Designing a minibinder for bacteriophage lambda head decoration protein D

Target, bacteriophage lambda head decoration protein D: MSMNLTPEKFSYEPEYLLAGTDIRVTTAIKKAAATLKAGAPVKLDGSGKAAPVAKADGTTGLYGIATEDFKSGEDAVIYLTGEFFADHLALETGVTAASLEVAFRNIGIFLK

Starting binder: SDEAEMRRLERRFRRKMRKIRKKLREYRRQLKANAGDSEEEKLKRRQYRAILRAYEAVRKNVIAEFQARMQRILQRIRQRQ

Backbone model:
């Protein structure tokens, strides 16, 4: 076996959103105002319905992360708190995990 | 030392697994307690299943990370021999 300057890859590649257990996972149910993809950052609109965060929203109304795919009009289950992998979020065009990090932390969602 | 590192990893792994198993038991019990046909029970089960999926995923990640770190240490030990 050759001595490799870079060790063989023994790391785990996470398959799902959640990154740890130090923060309790909680959820809520909100009516979906639009299609939600699993892992999408979710805002509440003016009627209290869940929609994906778009670039124009900034952090306004940031509420949580969609637990799975939901169609418009469905009751959507949304993660409110927990530790999540930033690179596994389902982000709309122009939205970055970095732009949401502080707002997420303030509501109990910690990106890793 | 490699032995000390392995012992630290084992202790940390056991702590994490204990917390995860406790959460899994808690929410599995809640699913069973809310097994009826009312709309309130159906909504609770949807929430509990999402929470269970999350902790089950963390459990898999913790096991995989522990195995990977232990394999790395064992490989270092073999390379010294």
């Amino acid at each position: 076996m050759s001595m490799n300057l870079t060790p063989e890859k023994f790391s785990y590649e996470p398959e799902y959103l959640l990154a740890g257990t130090d923060i309790r996972v909680t959820t809520a149910i909100k009516k979906a105002a639009a299609t939600l993809k699993a892992g999408a950052p979710v805002k509440l609109d003016g009627s209290g319905k869940a929609a994906p965060v778009a670039k124009a929203d900034g952090t306004t109304g940031l509420y949580g992360i969609a637990t799975e795919d939901f169609k418009s009009g469905e009751d959507a289950v949304i993660y409110l708190t927990g530790e999540f992998f930033a690179d596994h979020l389902a982000l709309e065009t122009g939205v970055t995990a970095a732009s949401l990090e502080v707002a997420f932390r303030n509501i109990g969602i910690f990106l890793k | 030392s490699d032995e000390a590192e392995m012992r630290r990893l084992e202790r940390r792994f056991r702590r994490k697994m204990r917390k995860i198993r406790k959460k899994l038991r808690e929410y599995r019990r809640q699913l069973k307690a809310n097994a009826g046909d009312s709309e309130e029970e159906k909504l609770k089960r949807r929430q509990y299943r999402a929470i269970l999926r999350a902790y089950e995923a963390v459990r898999k990640n913790v096991i995989a990370e522990f195995q990977a770190r232990m394999q790395r240490i064992l490989q270092r030990i073999r390379q010294r021999q």

All structures and binding outcomes here are computed predictions, not laboratory measurements.

Should I worry that A68I might wreck binding?

Prediction: Yes, binding is expected to worsen. Ala68, on the binder's second helix, rests against the target's Phe10. With isoleucine there, the model finds no reliable way to seat the binder. A branched side chain may be too bulky for this spot, and the starting design remains the current lead.

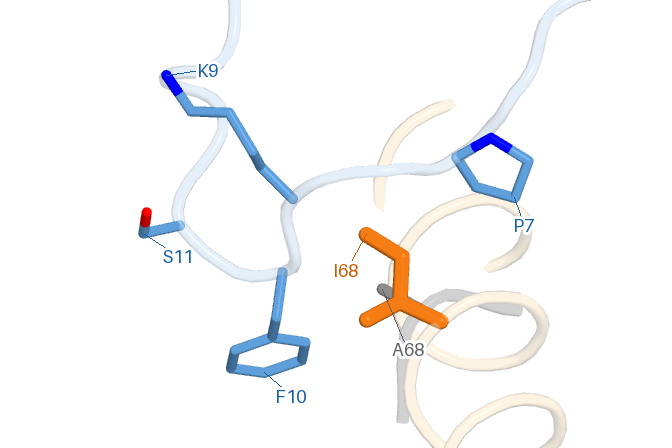
A68I beside the target's Lys9, Phe10 and Ser11, with the old side chain gray, the new one orange and target residues blue. The close-ups each come from a single predicted structure, whose polar contacts are dashed; some don't hold up in repeat predictions, and the text doesn't count them.

What does Q79M mean for binding?

Prediction: Essentially no change. Neither glutamine nor methionine holds a lasting contact from this end of the second helix. The binder shifts and its Ala57 leaves the target's Tyr16, at no clear cost. The mutation is not kept.

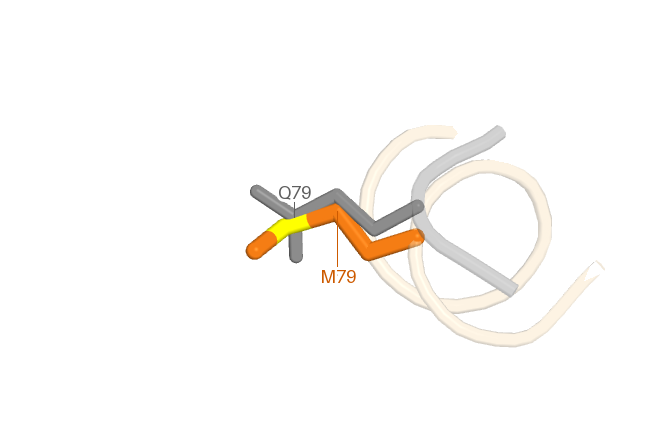
Q79M, with the old binder laid onto the new pose and no target residue close enough to draw.

How does A64G rank against the current lead?

Prediction: About level. Ala64, on the second helix, only grazes the target's Tyr12, as does glycine. The binder's Glu65 gains packing and a hydrogen bond with that tyrosine, without a clear benefit. Alanine stays.

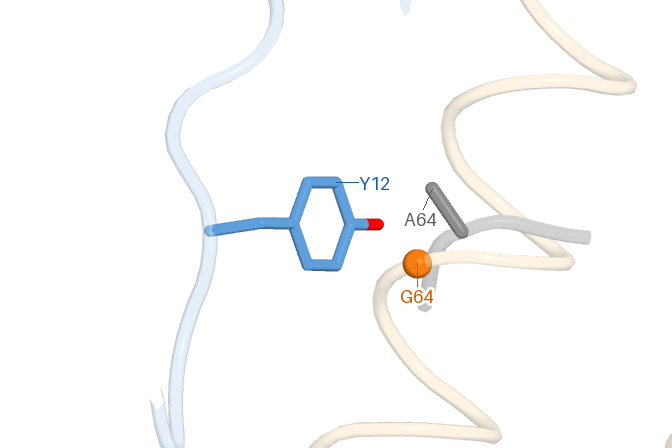
A64G beside the target's Tyr12.

Would A64H hurt the binder's grip?

Prediction: No, binding should hold steady. Histidine reaches far enough to lie against the target's Tyr12, but the fuller contact brings no evident advantage and is not carried forward.

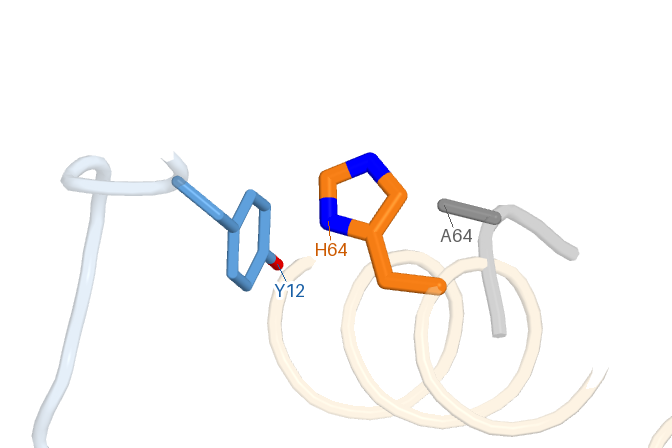
A64H beside the target's Tyr12.

Is there reason to fear that A54G will spoil binding?

Prediction: No, it should enhance binding greatly. Ala54, on the second helix, presses against the target's Leu18 and Tyr79, whereas glycine scarcely reaches them. Hydrogen bonds also disappear between the binder's Gln47, Ala50 and Tyr55 and the target's Thr27 backbone, Tyr79 and Val25 backbone, respectively.

These losses do not explain the gain. Possibly even a methyl group crowds this spot, and removing it lets the helix settle more comfortably. The A54G design becomes the current lead.

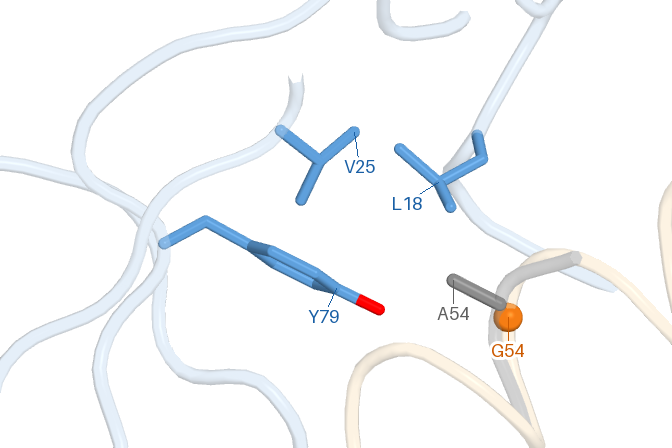
A54G among the target's Leu18, Val25 and Tyr79.

What is the consequence of A64F?

Prediction: Reduced binding. In the current lead, Ala64 already sits against the target's Tyr12, and phenylalanine does the same. The binder's Ala50 regains its backbone hydrogen bond to the target's Tyr79, and its Val58 meets the target's Gly20. The contacts offer no clear reason for the decline, and bulk alone is a doubtful one, since histidine was tolerated in the starting design. Alanine stays.

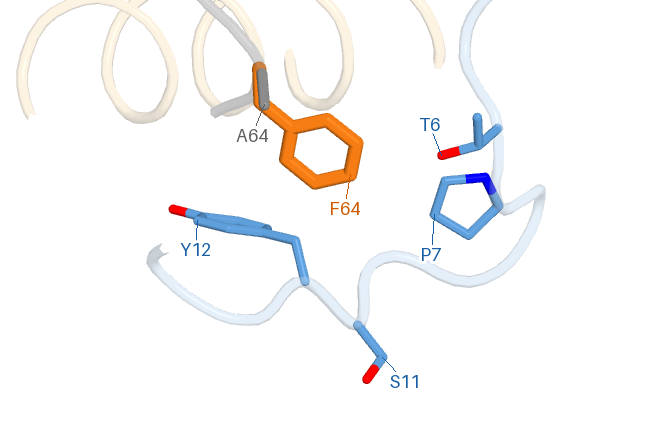
A64F near the target's Pro7, Ser11 and Tyr12.

Where does N61D stand relative to the current lead?

Prediction: Above it. Asn61, on the second helix, hydrogen bonds to the target's Tyr12 and Tyr16 and lies against both, along with Pro14. Aspartate, similar in size but negatively charged, gives up those contacts in this model and only brushes the target's Leu18 and Phe85.

Elsewhere, the binder's Ile20 meets the target's Thr21, its Arg53 settles on the target's Tyr16, and its Ala50 backbone bonds to the target's Tyr79. The benefit may therefore come from better seating overall. N61D joins A54G in the current lead.

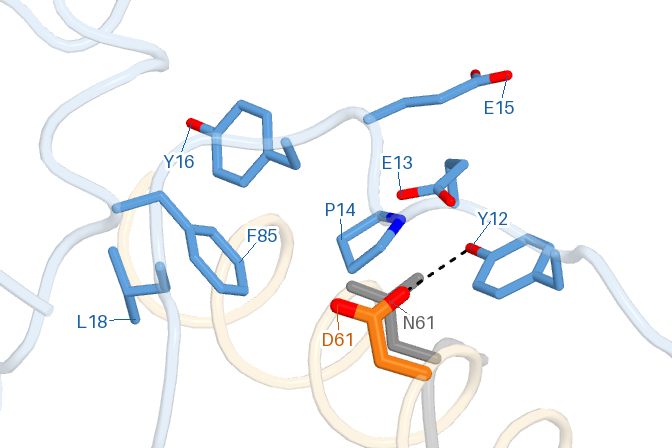
N61D with the target's Tyr12, Pro14, Tyr16, Leu18 and Phe85.

Would A50H weaken the binder's hold?

Prediction: Yes, severely. Ala50, on the second helix, nestles against the target's Thr67 and Tyr79, with a backbone hydrogen bond to the latter. Histidine keeps Thr67, reaches the target's Val77 and hydrogen bonds to its Glu68, but loses Tyr79. The binder's Ile20, Gln47 and Arg53 also lose packing. The ring probably disrupts a close fit that a new hydrogen bond cannot replace, so Ala50 stays.

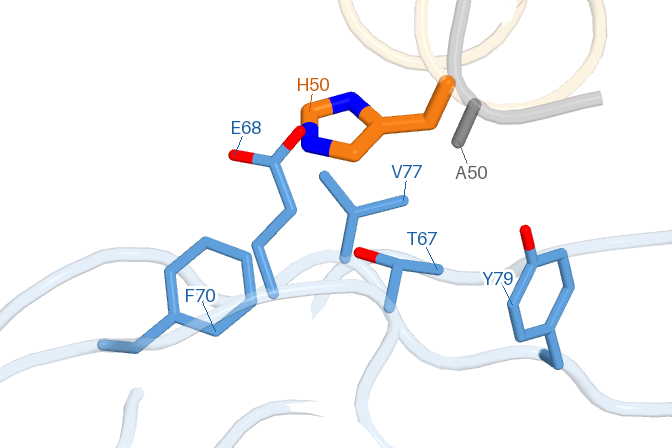
A50H among the target's Thr67, Glu68, Val77 and Tyr79.

Should I be concerned about R72K?

Prediction: No, it seems to leave binding alone. This second-helix position keeps its positive charge, and neither side chain engages the target consistently. Arginine is retained.

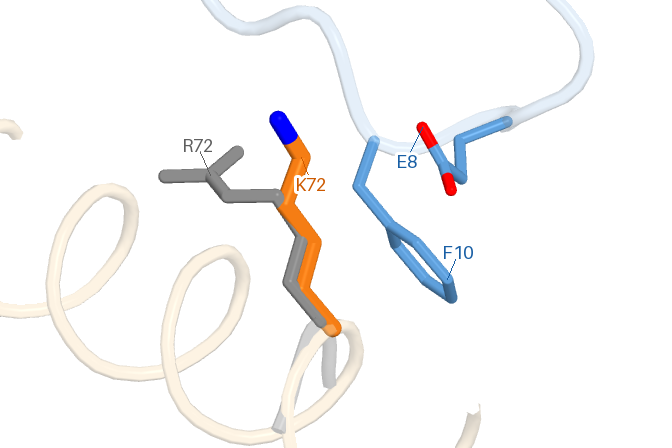
R72K near the target's Glu8 and Phe10.

How would you sum up the effect of V58I?

Prediction: Greatly reduced binding. Val58, on the second helix, fits against the target loop residues Leu18, Gly20 and Thr21. Isoleucine, just one carbon larger, keeps the first two but loses Thr21. The binder's Ile20 and Arg53 lose packing too, and its Tyr55 no longer bonds to the target's Val25 backbone. The loop appears to need valine's compact shape, and valine stays.

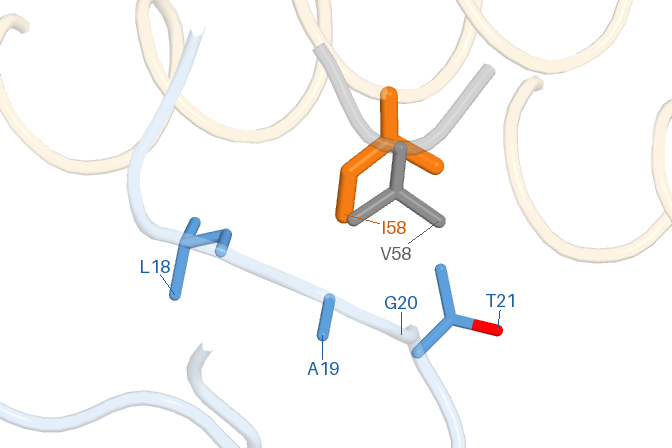
V58I against the target's Leu18, Ala19, Gly20 and Thr21.

How does G54V compare with the current lead?

Prediction: Far below it. Gly54 lightly skims the target's Tyr16, Leu18 and Tyr79. Valine presses on the target's Val25 and Tyr79, and the binder shifts. Its Arg46 trades contact with the target's Asp75 for salt bridges to Glu68 and Glu74, while its Ile20 leaves the target's Thr21. The result supports the idea that a side chain here wedges the helix out of place. Glycine stays.

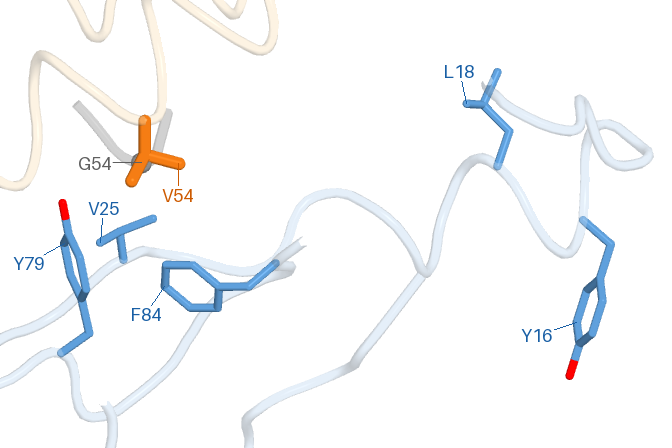
G54V among the target's Tyr16, Leu18, Val25 and Tyr79.

Would K23L loosen the binder's grip?

Prediction: No, it should improve it. Lys23, on the first helix, has no stable partner in the current lead, whereas leucine rests on the target's Thr21. The binder's Ile20 lets go of that threonine, but its Lys19 now lies against it and hydrogen bonds to its backbone.

Leucine likely suits the threonine's methyl group. It also removes a positive charge that sat near the target's Arg24 in the starting design, which may help. K23L is added to the current lead.

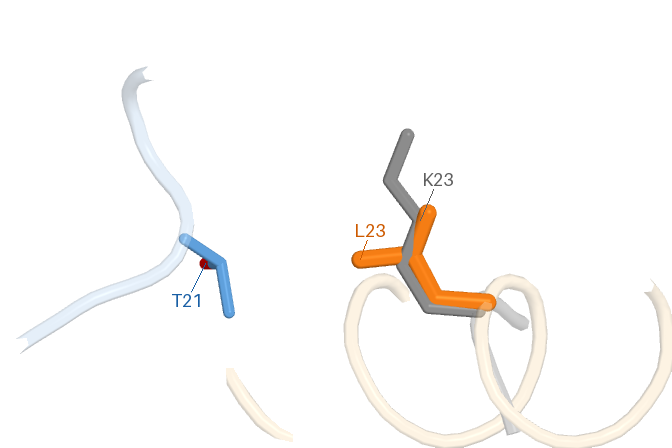
K23L beside the target's Thr21.

Should I worry about G54T?

Prediction: Yes, binding is expected to worsen sharply. Unlike glycine, threonine hydrogen bonds to the target's Tyr79, but the binder moves. Its Lys19 loses the bond to the target's Thr21, and its Arg46 and Arg53 come off the target's Val77 and Tyr16. With alanine, valine and threonine all trailing glycine, space seems to matter more here than polarity. Glycine stays.

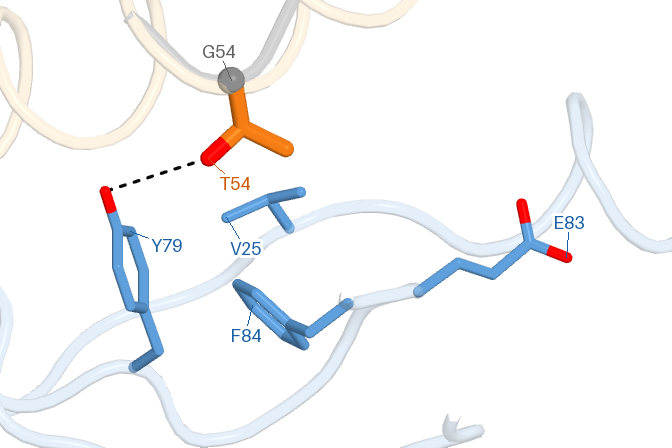
G54T near the target's Val25, Tyr79 and Phe84, with the old binder laid onto the new pose.

What does E41D do to binding?

Prediction: Little or nothing. The mutation shortens an acidic side chain on the second helix that has no persistent target contact either way. It is not kept.

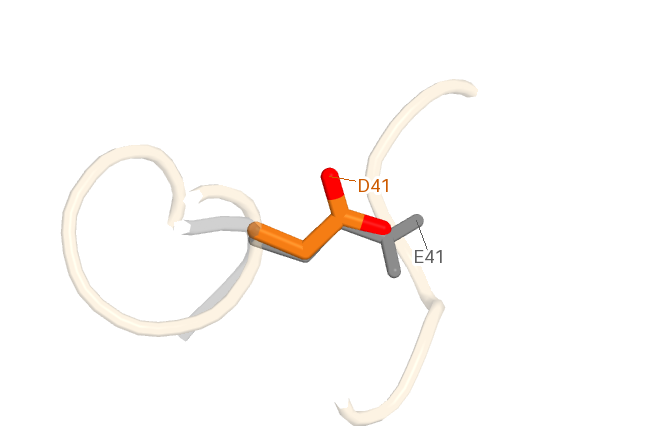
E41D, with no target residue close enough to draw.

Where does K19L rank?

Prediction: Roughly level with the current lead. Lys19, on the first helix, contacts the target's Thr21, bonds to its backbone and forms a salt bridge with the target's Asp22. Leucine merely grazes Thr21. Those polar interactions therefore look dispensable, perhaps because water competes for them. Lysine is retained.

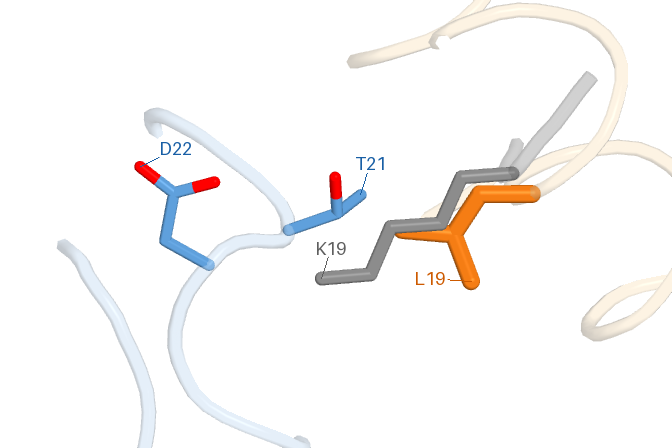
K19L beside the target's Thr21 and Asp22.

Would V58L hurt the binder's hold?

Prediction: Yes, it should weaken binding. Leucine keeps valine's contact with the target's Gly20 and reaches Ala19, but abandons Leu18 and Thr21. The binder's Lys19 also comes off the target's Thr21, and its Arg46 off the target's Val77. As with isoleucine, the larger side chain seems to fit the loop poorly. Valine stays.

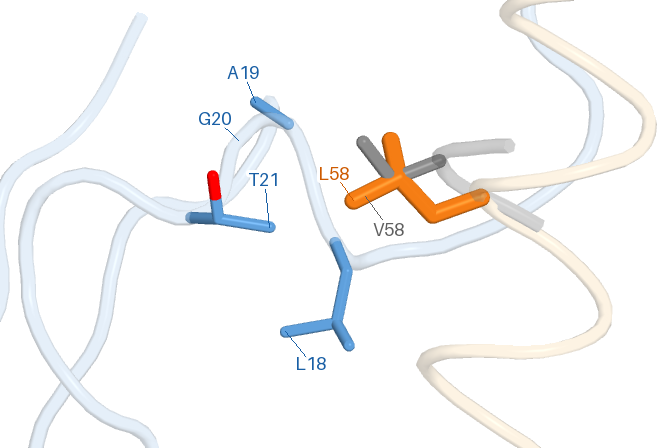
V58L against the target's Leu18, Ala19, Gly20 and Thr21.

Which design is best overall?

Prediction: K23L/A54G/N61D, which is expected to bind far better than the starting design and has a confidently modelled interface.

Final binder: SDEAEMRRLERRFRRKMRKIRKLLREYRRQLKANAGDSEEEKLKRRQYRAILRGYEAVRKDVIAEFQARMQRILQRIRQRQ

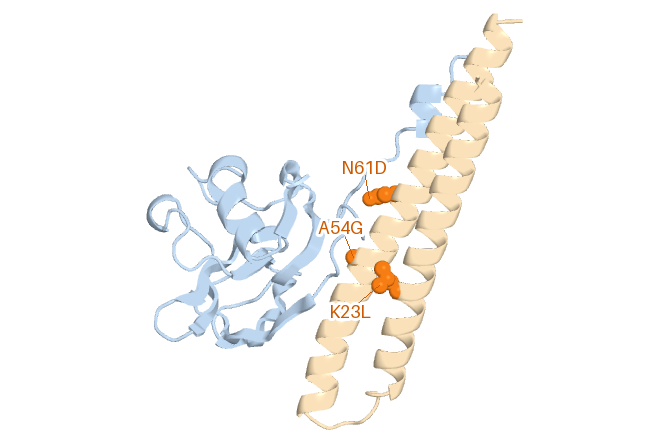
The final complex, with the target pale blue, the binder pale orange and side chains that differ from the start as orange spheres.

What does this target want from a binder?

The predictions favor a second helix with little bulk at its center: glycine at 54, alanine at 50 against the target's Thr67 and Tyr79, and valine at 58 against its Leu18, Gly20 and Thr21. They also favor aspartate at 61, which in the final model does hydrogen bond to the target's Tyr12 and lies against Pro14. On the first helix, they prefer leucine to lysine at 23, beside the target's Thr21.

Other binder residues support the modelled interface, though they were never mutated. Leu43, Ile51 and Tyr55 supply nonpolar packing around the target's Ile29, Thr27 and Val25. Glu26 and Tyr27 engage the target's Arg24, while Arg46, Gln47 and Arg53 make polar contacts with its Asp75 backbone, Thr27 and Glu68, respectively.

The predictions argue against larger side chains at binder positions 50, 54 and 58, isoleucine at 68 and phenylalanine at 64, and are indifferent to the mutations tried at 19, 41, 72 and 79. Overall, they favor an uncrowded fit over extra contacts.